# Tuning a minibinder against a Helcococcus protein

The target is a DUF1307 domain-containing protein from Helcococcus.

Target sequence: MWKKIISISLSIFMIFSLSACSNKTINTNADAIATYEQDGKKTKIEYFKNGDKVSKIIHTNILKLDKIDSKTLENIEKIAKKFEDTQKSIKGLKYNFSKYDKEIKEILNLDLSSKENIKSLIDNQLLPSEASEEKNINLNNILNKLKENGWKIEKK

Starting binder: NKKEKRLLRVLNFKFLFFIFLYAADDTEKTLSILIDFFESLIKSAKKILRALDDDEDRKDVEEDIKIFEDELENLKEKYKKAKKQ

In silico complex, binder last:
Amino acid sequence: MWKKIISISLSIFMIFSLSACSNKTINTNADAIATYEQDGKKTKIEYFKNGDKVSKIIHTNILKLDKIDSKTLENIEKIAKKFEDTQKSIKGLKYNFSKYDKEIKEILNLDLSSKENIKSLIDNQLLPSEASEEKNINLNNILNKLKENGWKIEKK
Amino acid sequence: NKKEKRLLRVLNFKFLFFIFLYAADDTEKTLSILIDFFESLIKSAKKILRALDDDEDRKDVEEDIKIFEDELENLKEKYKKAKKQ
């Protein structure tokens, strides 16, 4: 297994909340933004906090059409269209796929505001099982790992 | 069955996740990882198919398997080209 590629993938899906509360909710802008751009691929992760816990994550992937072959694009479109329909049964997920003239884009919105949503996302492998435990890496640890792996971090 | 439909949704998400992550990288190492991943994905989908008895659900899984196999074939062609260079 290629650990460098898997490490980047795990960083994208290492969504942990750490206990320790106390802030008024400000829900109009992301509390942290991580972006990564590599040769035709852009990824943006937006983290929203309620107190000290991450309550929502918006994950945006953009892939330039000139970097993928037409067969792969066709297969992506078929599966993405199907997933848009079937994801409606996944509590805590909103998924959108769009094709534009020069790029394709997918957006995953993960609502972590309830234990039921977190359990649903874990059961559907959209979160690691460790996300149900409050002792895992906090948002600062996640952002530090992303920064170490070449992500650009913007905090509010 | 509810469990099998959930498993198929997971396979579809894994397809999208790995493709968006790796599709722009045609290096021999990345293509080898993707080929191994797609072989595992297809094996999992075939297990789901064998567990289903509803014709409509079986048709859904068969369609996904065809798409996964088309992409696997495409990746193997790319892999041959990467090895020659």

All structures and outcomes here are computed predictions, and none has been checked by experiment.

## Candidate 1

Problem: With the starting binder as the baseline, what does D60S/F68H/E71M do?

Solution: The modelled interface deteriorates sharply. Methionine still touches target T72 and N75 but loses E71's hydrogen bonds to them, while H68 only grazes target I79. S60 still bonds to target K82. The baseline stays, as it does unless a candidate improves on it.

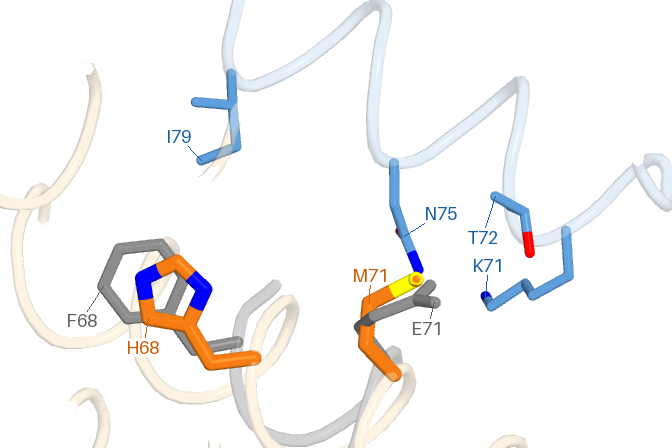
E71M/F68H near target T72, N75 and I79, with old side chains gray, new ones orange and target residues blue. Here and below, any dashes link polar atoms that lie close in one sampled model; the discussion ignores those that don't recur across predictions.

## Candidate 2

Problem: How does F13M/E71L fare?

Solution: It is predicted to diminish binding greatly. In binder helix 1, M13 keeps target F83 and L126 but loses L108. In helix 3, leucine's side chain cannot hydrogen-bond to target T72 and N75, again suggesting that nonpolar contact is insufficient there.

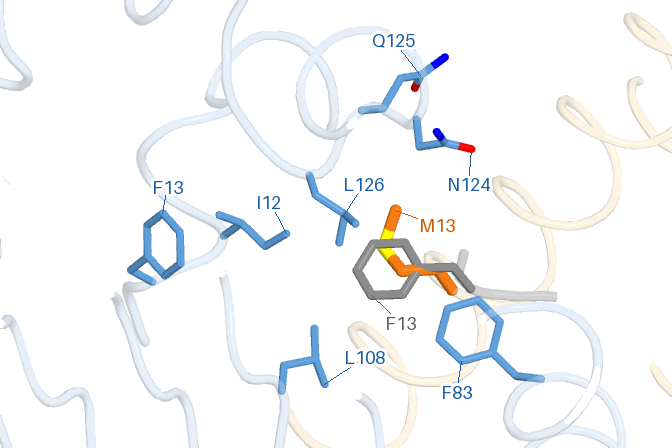
F13M beside target F83, L108 and L126.

## Candidate 3

Problem: What follows from L16M/D64E?

Solution: The candidate is far less likely to bind, by the model. M16 trades target F83 for I76 and F97. The longer E64 loses the salt bridge to target K82, and binder D60's backbone bond to that lysine also disappears. Either substitution could be responsible.

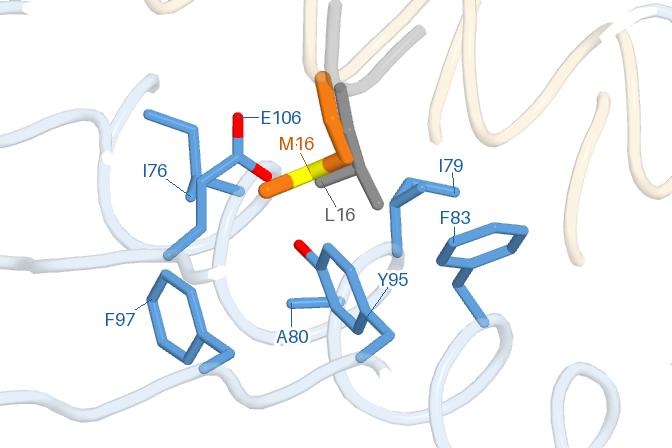
L16M among target I76, I79, F83 and F97.

## Candidate 4

Problem: What is the effect of F13R/D36N?

Solution: The modelled interface improves, making this the baseline. Arginine retains phenylalanine's contacts with target F83, L108 and L126 and adds a salt bridge to E106. Binder R9 gains a hydrogen bond to target N124. Position 36 has no lasting contact before or after, so R13 is the likelier contributor, though it is never tested alone.

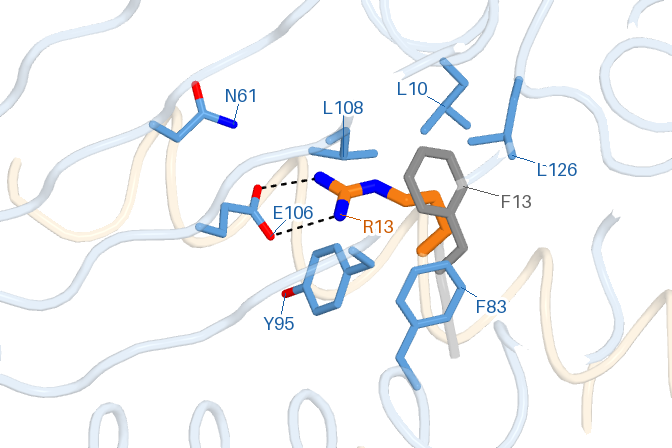
F13R with target F83, E106, L108 and L126.

## Candidate 5

Problem: How does F20H/I33V compare with the new baseline?

Solution: It is predicted to diminish binding. Binder F20 nestles among target N61, L63, F97, I104 and E106, whereas the more polar histidine merely brushes K41, probably leaving hydrophobic surface uncovered. In helix 2, V33 loses target W2.

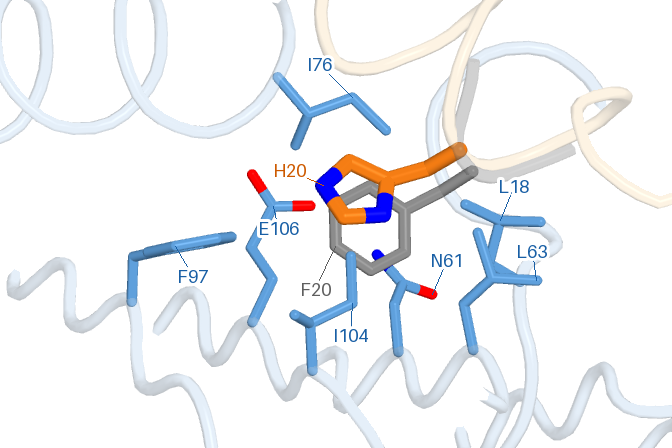
F20H near target L63, F97 and I104.

## Candidate 6

Problem: What happens with F18L/F37I/I67R?

Solution: Predicted binding falls steeply. R67 keeps isoleucine's contacts but brings positive charge close to target K78 and K82, where repulsion is plausible. L18 also loses target I6, and I37 gives up faint contact with target W2 and I6.

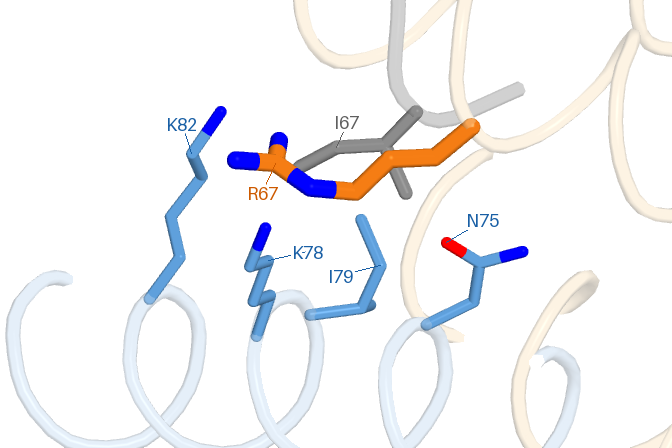
I67R beside target N75, K78, I79 and K82.

## Candidate 7

Problem: Where does F20W/I33P/K78Y lead?

Solution: The modelled interface deteriorates badly, although tryptophan keeps F20's partners and adds target K41, I62 and K105. Y78 replaces a salt bridge to target D69 with a hydrogen bond. Proline loses target W2 and may disrupt helix 2, so the larger ring need not be at fault.

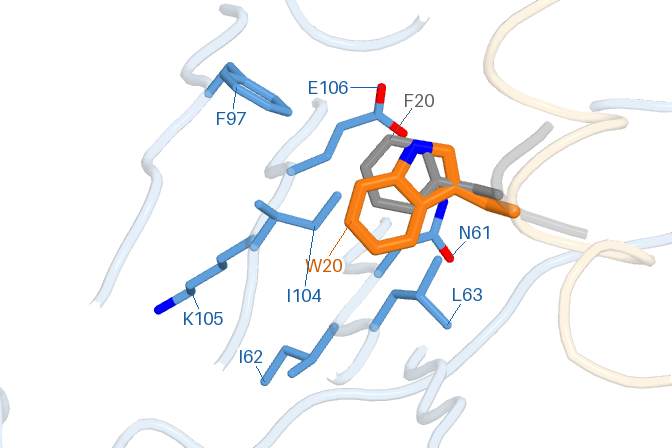
F20W among target I62, L63, F97 and K105.

## Candidate 8

Problem: What does A24F/D60Y/F68W do?

Solution: By the model, binding becomes much less likely. Loop residue F24 reaches beyond target K67 to I68 and T72, but Y60 forfeits the salt bridge to target K82 and W68 scarcely meets I79. The binder shifts, perhaps to accommodate the added bulk.

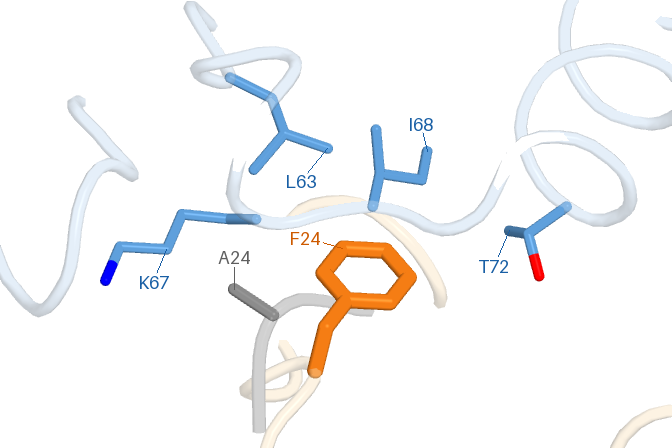
A24F near target K67, I68 and T72.

## Candidate 9

Problem: How does L16A/I19F turn out?

Solution: It is predicted to diminish binding severely. Leucine rests against target I79, A80 and F83, while the short alanine makes only glancing contacts. F19 meets the same target T72 and I76 as isoleucine, apparently offering no compensation.

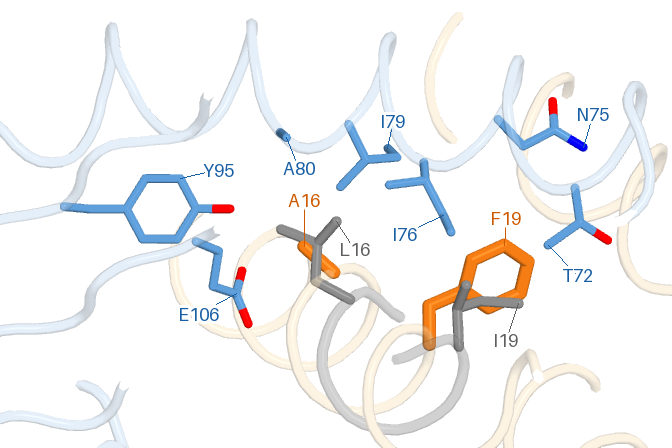
L16A/I19F with target T72, I76, I79 and A80.

## Candidate 10

Problem: What comes of L16M/D60A/K78H?

Solution: The candidate is far less likely to bind, by the model. The binder cannot be placed reliably, so no new contacts explain the result. Removing the charges that pair with target K82 and D69 may contribute.

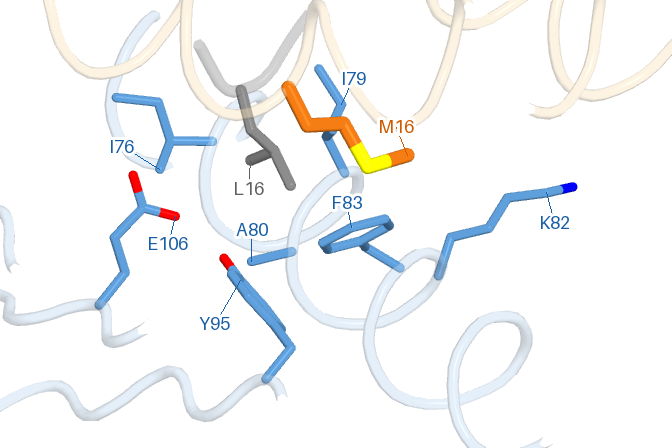
L16M near target I79, A80 and F83.

## Candidate 11

Problem: How does the interface respond to R9Y/E71D?

Solution: The modelled interface deteriorates markedly. Tyrosine stays against target T86 and I90 but lacks arginine's hydrogen bonds to S89 and N124. D71 bonds to target N75 yet loses T72, perhaps because aspartate is too short.

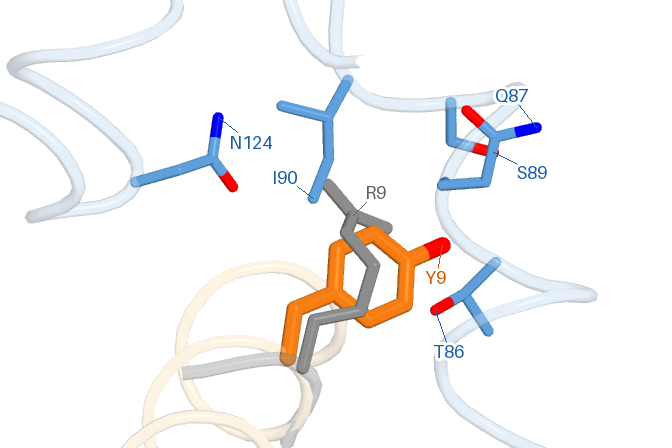
R9Y beside target T86, S89, I90 and N124.

## Candidate 12

Problem: What results from F20V/D70V?

Solution: Expected binding drops sharply. V20 only skims target K41 and E106, seemingly too small for phenylalanine's site. V70 still touches target K71 but cannot form aspartate's salt bridge.

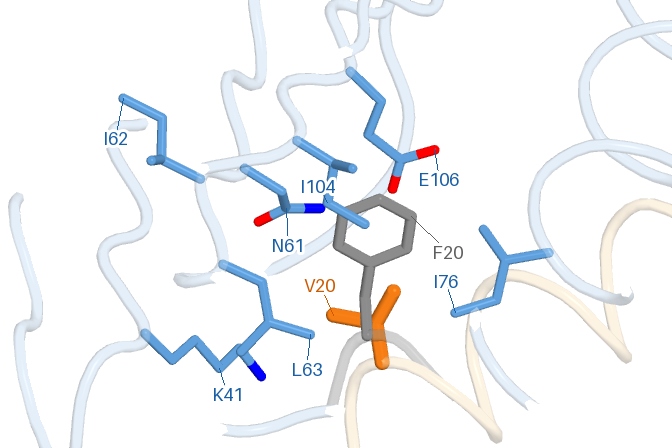
F20V near target K41, L63, I104 and E106.

## Candidate 13

Problem: How does F15M/L16Y/L21W fare?

Solution: The modelled interface deteriorates greatly. M15 keeps target I79 but loses N75 and I76, Y16 leaves leucine's hydrophobic patch, and W21 loses the backbone bond to target K41. The binder moves, possibly because the larger rings fit poorly.

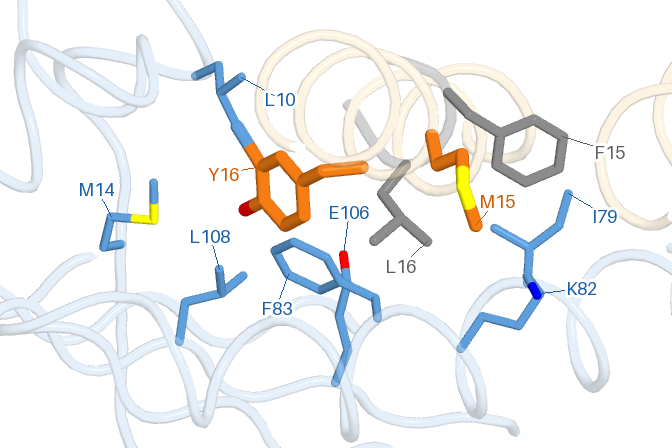
F15M/L16Y near target I79, F83 and E106, with the old binder overlaid on the new pose.

## Candidate 14

Problem: What is the effect of F15S/N74D?

Solution: It is predicted to diminish binding drastically. No dependable binding arrangement emerges, so explanations are tentative. Serine removes the ring that covers target N75, I76 and I79, and aspartate may repel target D69, a hydrogen-bond partner of binder N74.

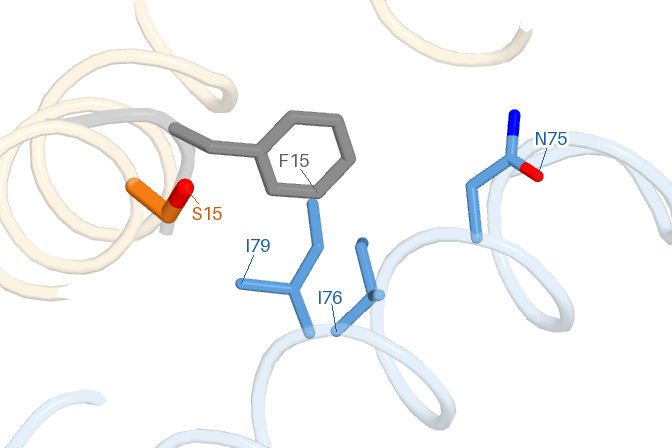
F15S beside target N75, I76 and I79.

## Candidate 15

Problem: What happens with K14Q/F17E/F20I?

Solution: Predicted binding is essentially unchanged, and the baseline stays. I20 contacts target N61, I76 and E106, suggesting that a sizeable aliphatic group can stand in for the ring. Q14 picks up target I5. E17 sheds most of phenylalanine's contact with target I5, S9, L10 and M14, which may therefore be dispensable.

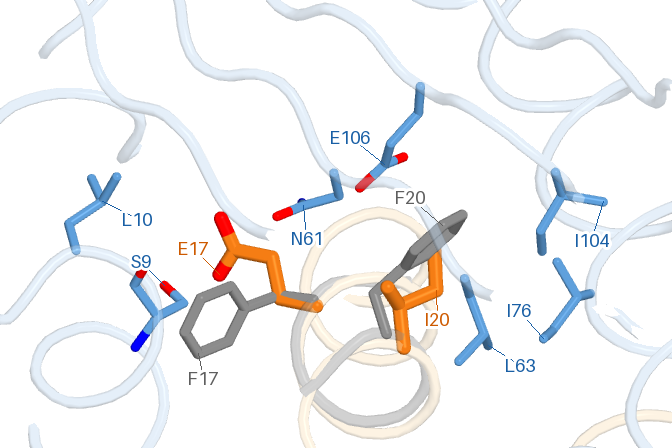
F17E/F20I with target S9, N61, I76 and E106.

## Candidate 16

Problem: What follows from L21H/I33M/E71Q?

Solution: It is predicted to boost binding and becomes the baseline. Q71 preserves the hydrogen bonds to target T72 and N75 without a charge, H21 keeps the backbone bond to target K41, and M33 loses target W2. Binder L16 and F20 both gain target I76. Closer packing may help, but the contacts single out no substitution.

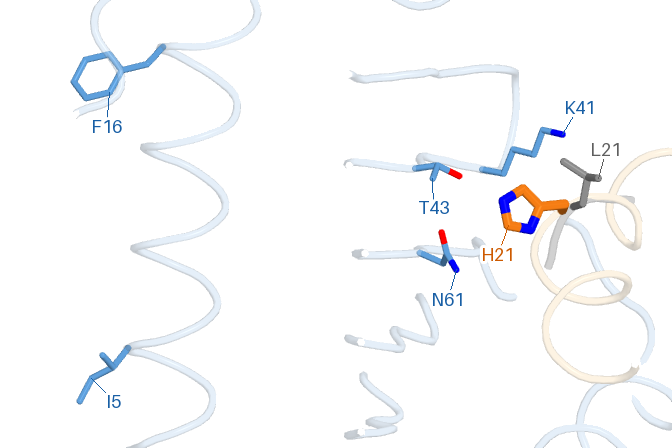
L21H near target K41, T43 and N61.

## What the target wants

The best design is candidate 16, which carries F13R/L21H/I33M/D36N/E71Q relative to the start.

Final binder: NKKEKRLLRVLNRKFLFFIFHYAADDTEKTLSMLINFFESLIKSAKKILRALDDDEDRKDVEEDIKIFEDQLENLKEKYKKAKKQ

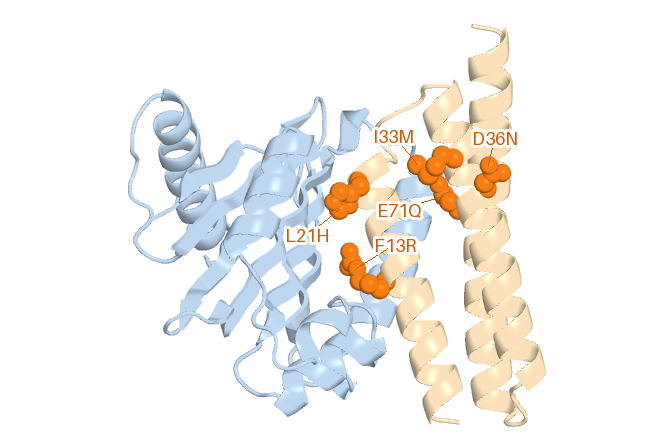
The final complex, with the target pale blue, the binder pale orange and substituted side chains as orange spheres.

The predictions favor a hydrophobic face on binder helix 1: F15, L16 and I19 against the target helix spanning T72 to F83, and a substantial nonpolar residue at 20 against the neighboring strands. Arginine appears to suit position 13, combining nonpolar contact with a salt bridge to target E106, and position 9, where it hydrogen-bonds to target S89.

On helix 3, they favor complementary polar groups: aspartates at 60 and 64 for target K82 and at 70 for target K71, with asparagine at 74 and lysine at 78 for target D69. Position 71 seems to need glutamine or glutamate to hydrogen-bond to both target T72 and N75.

They disfavor candidates that replace binder F15, L16 or F68, put a small or polar residue at 20, add positive charge at 67, insert a helical proline or remove helix 3's salt bridges. Because substitutions always come in groups, each positional preference remains an inference.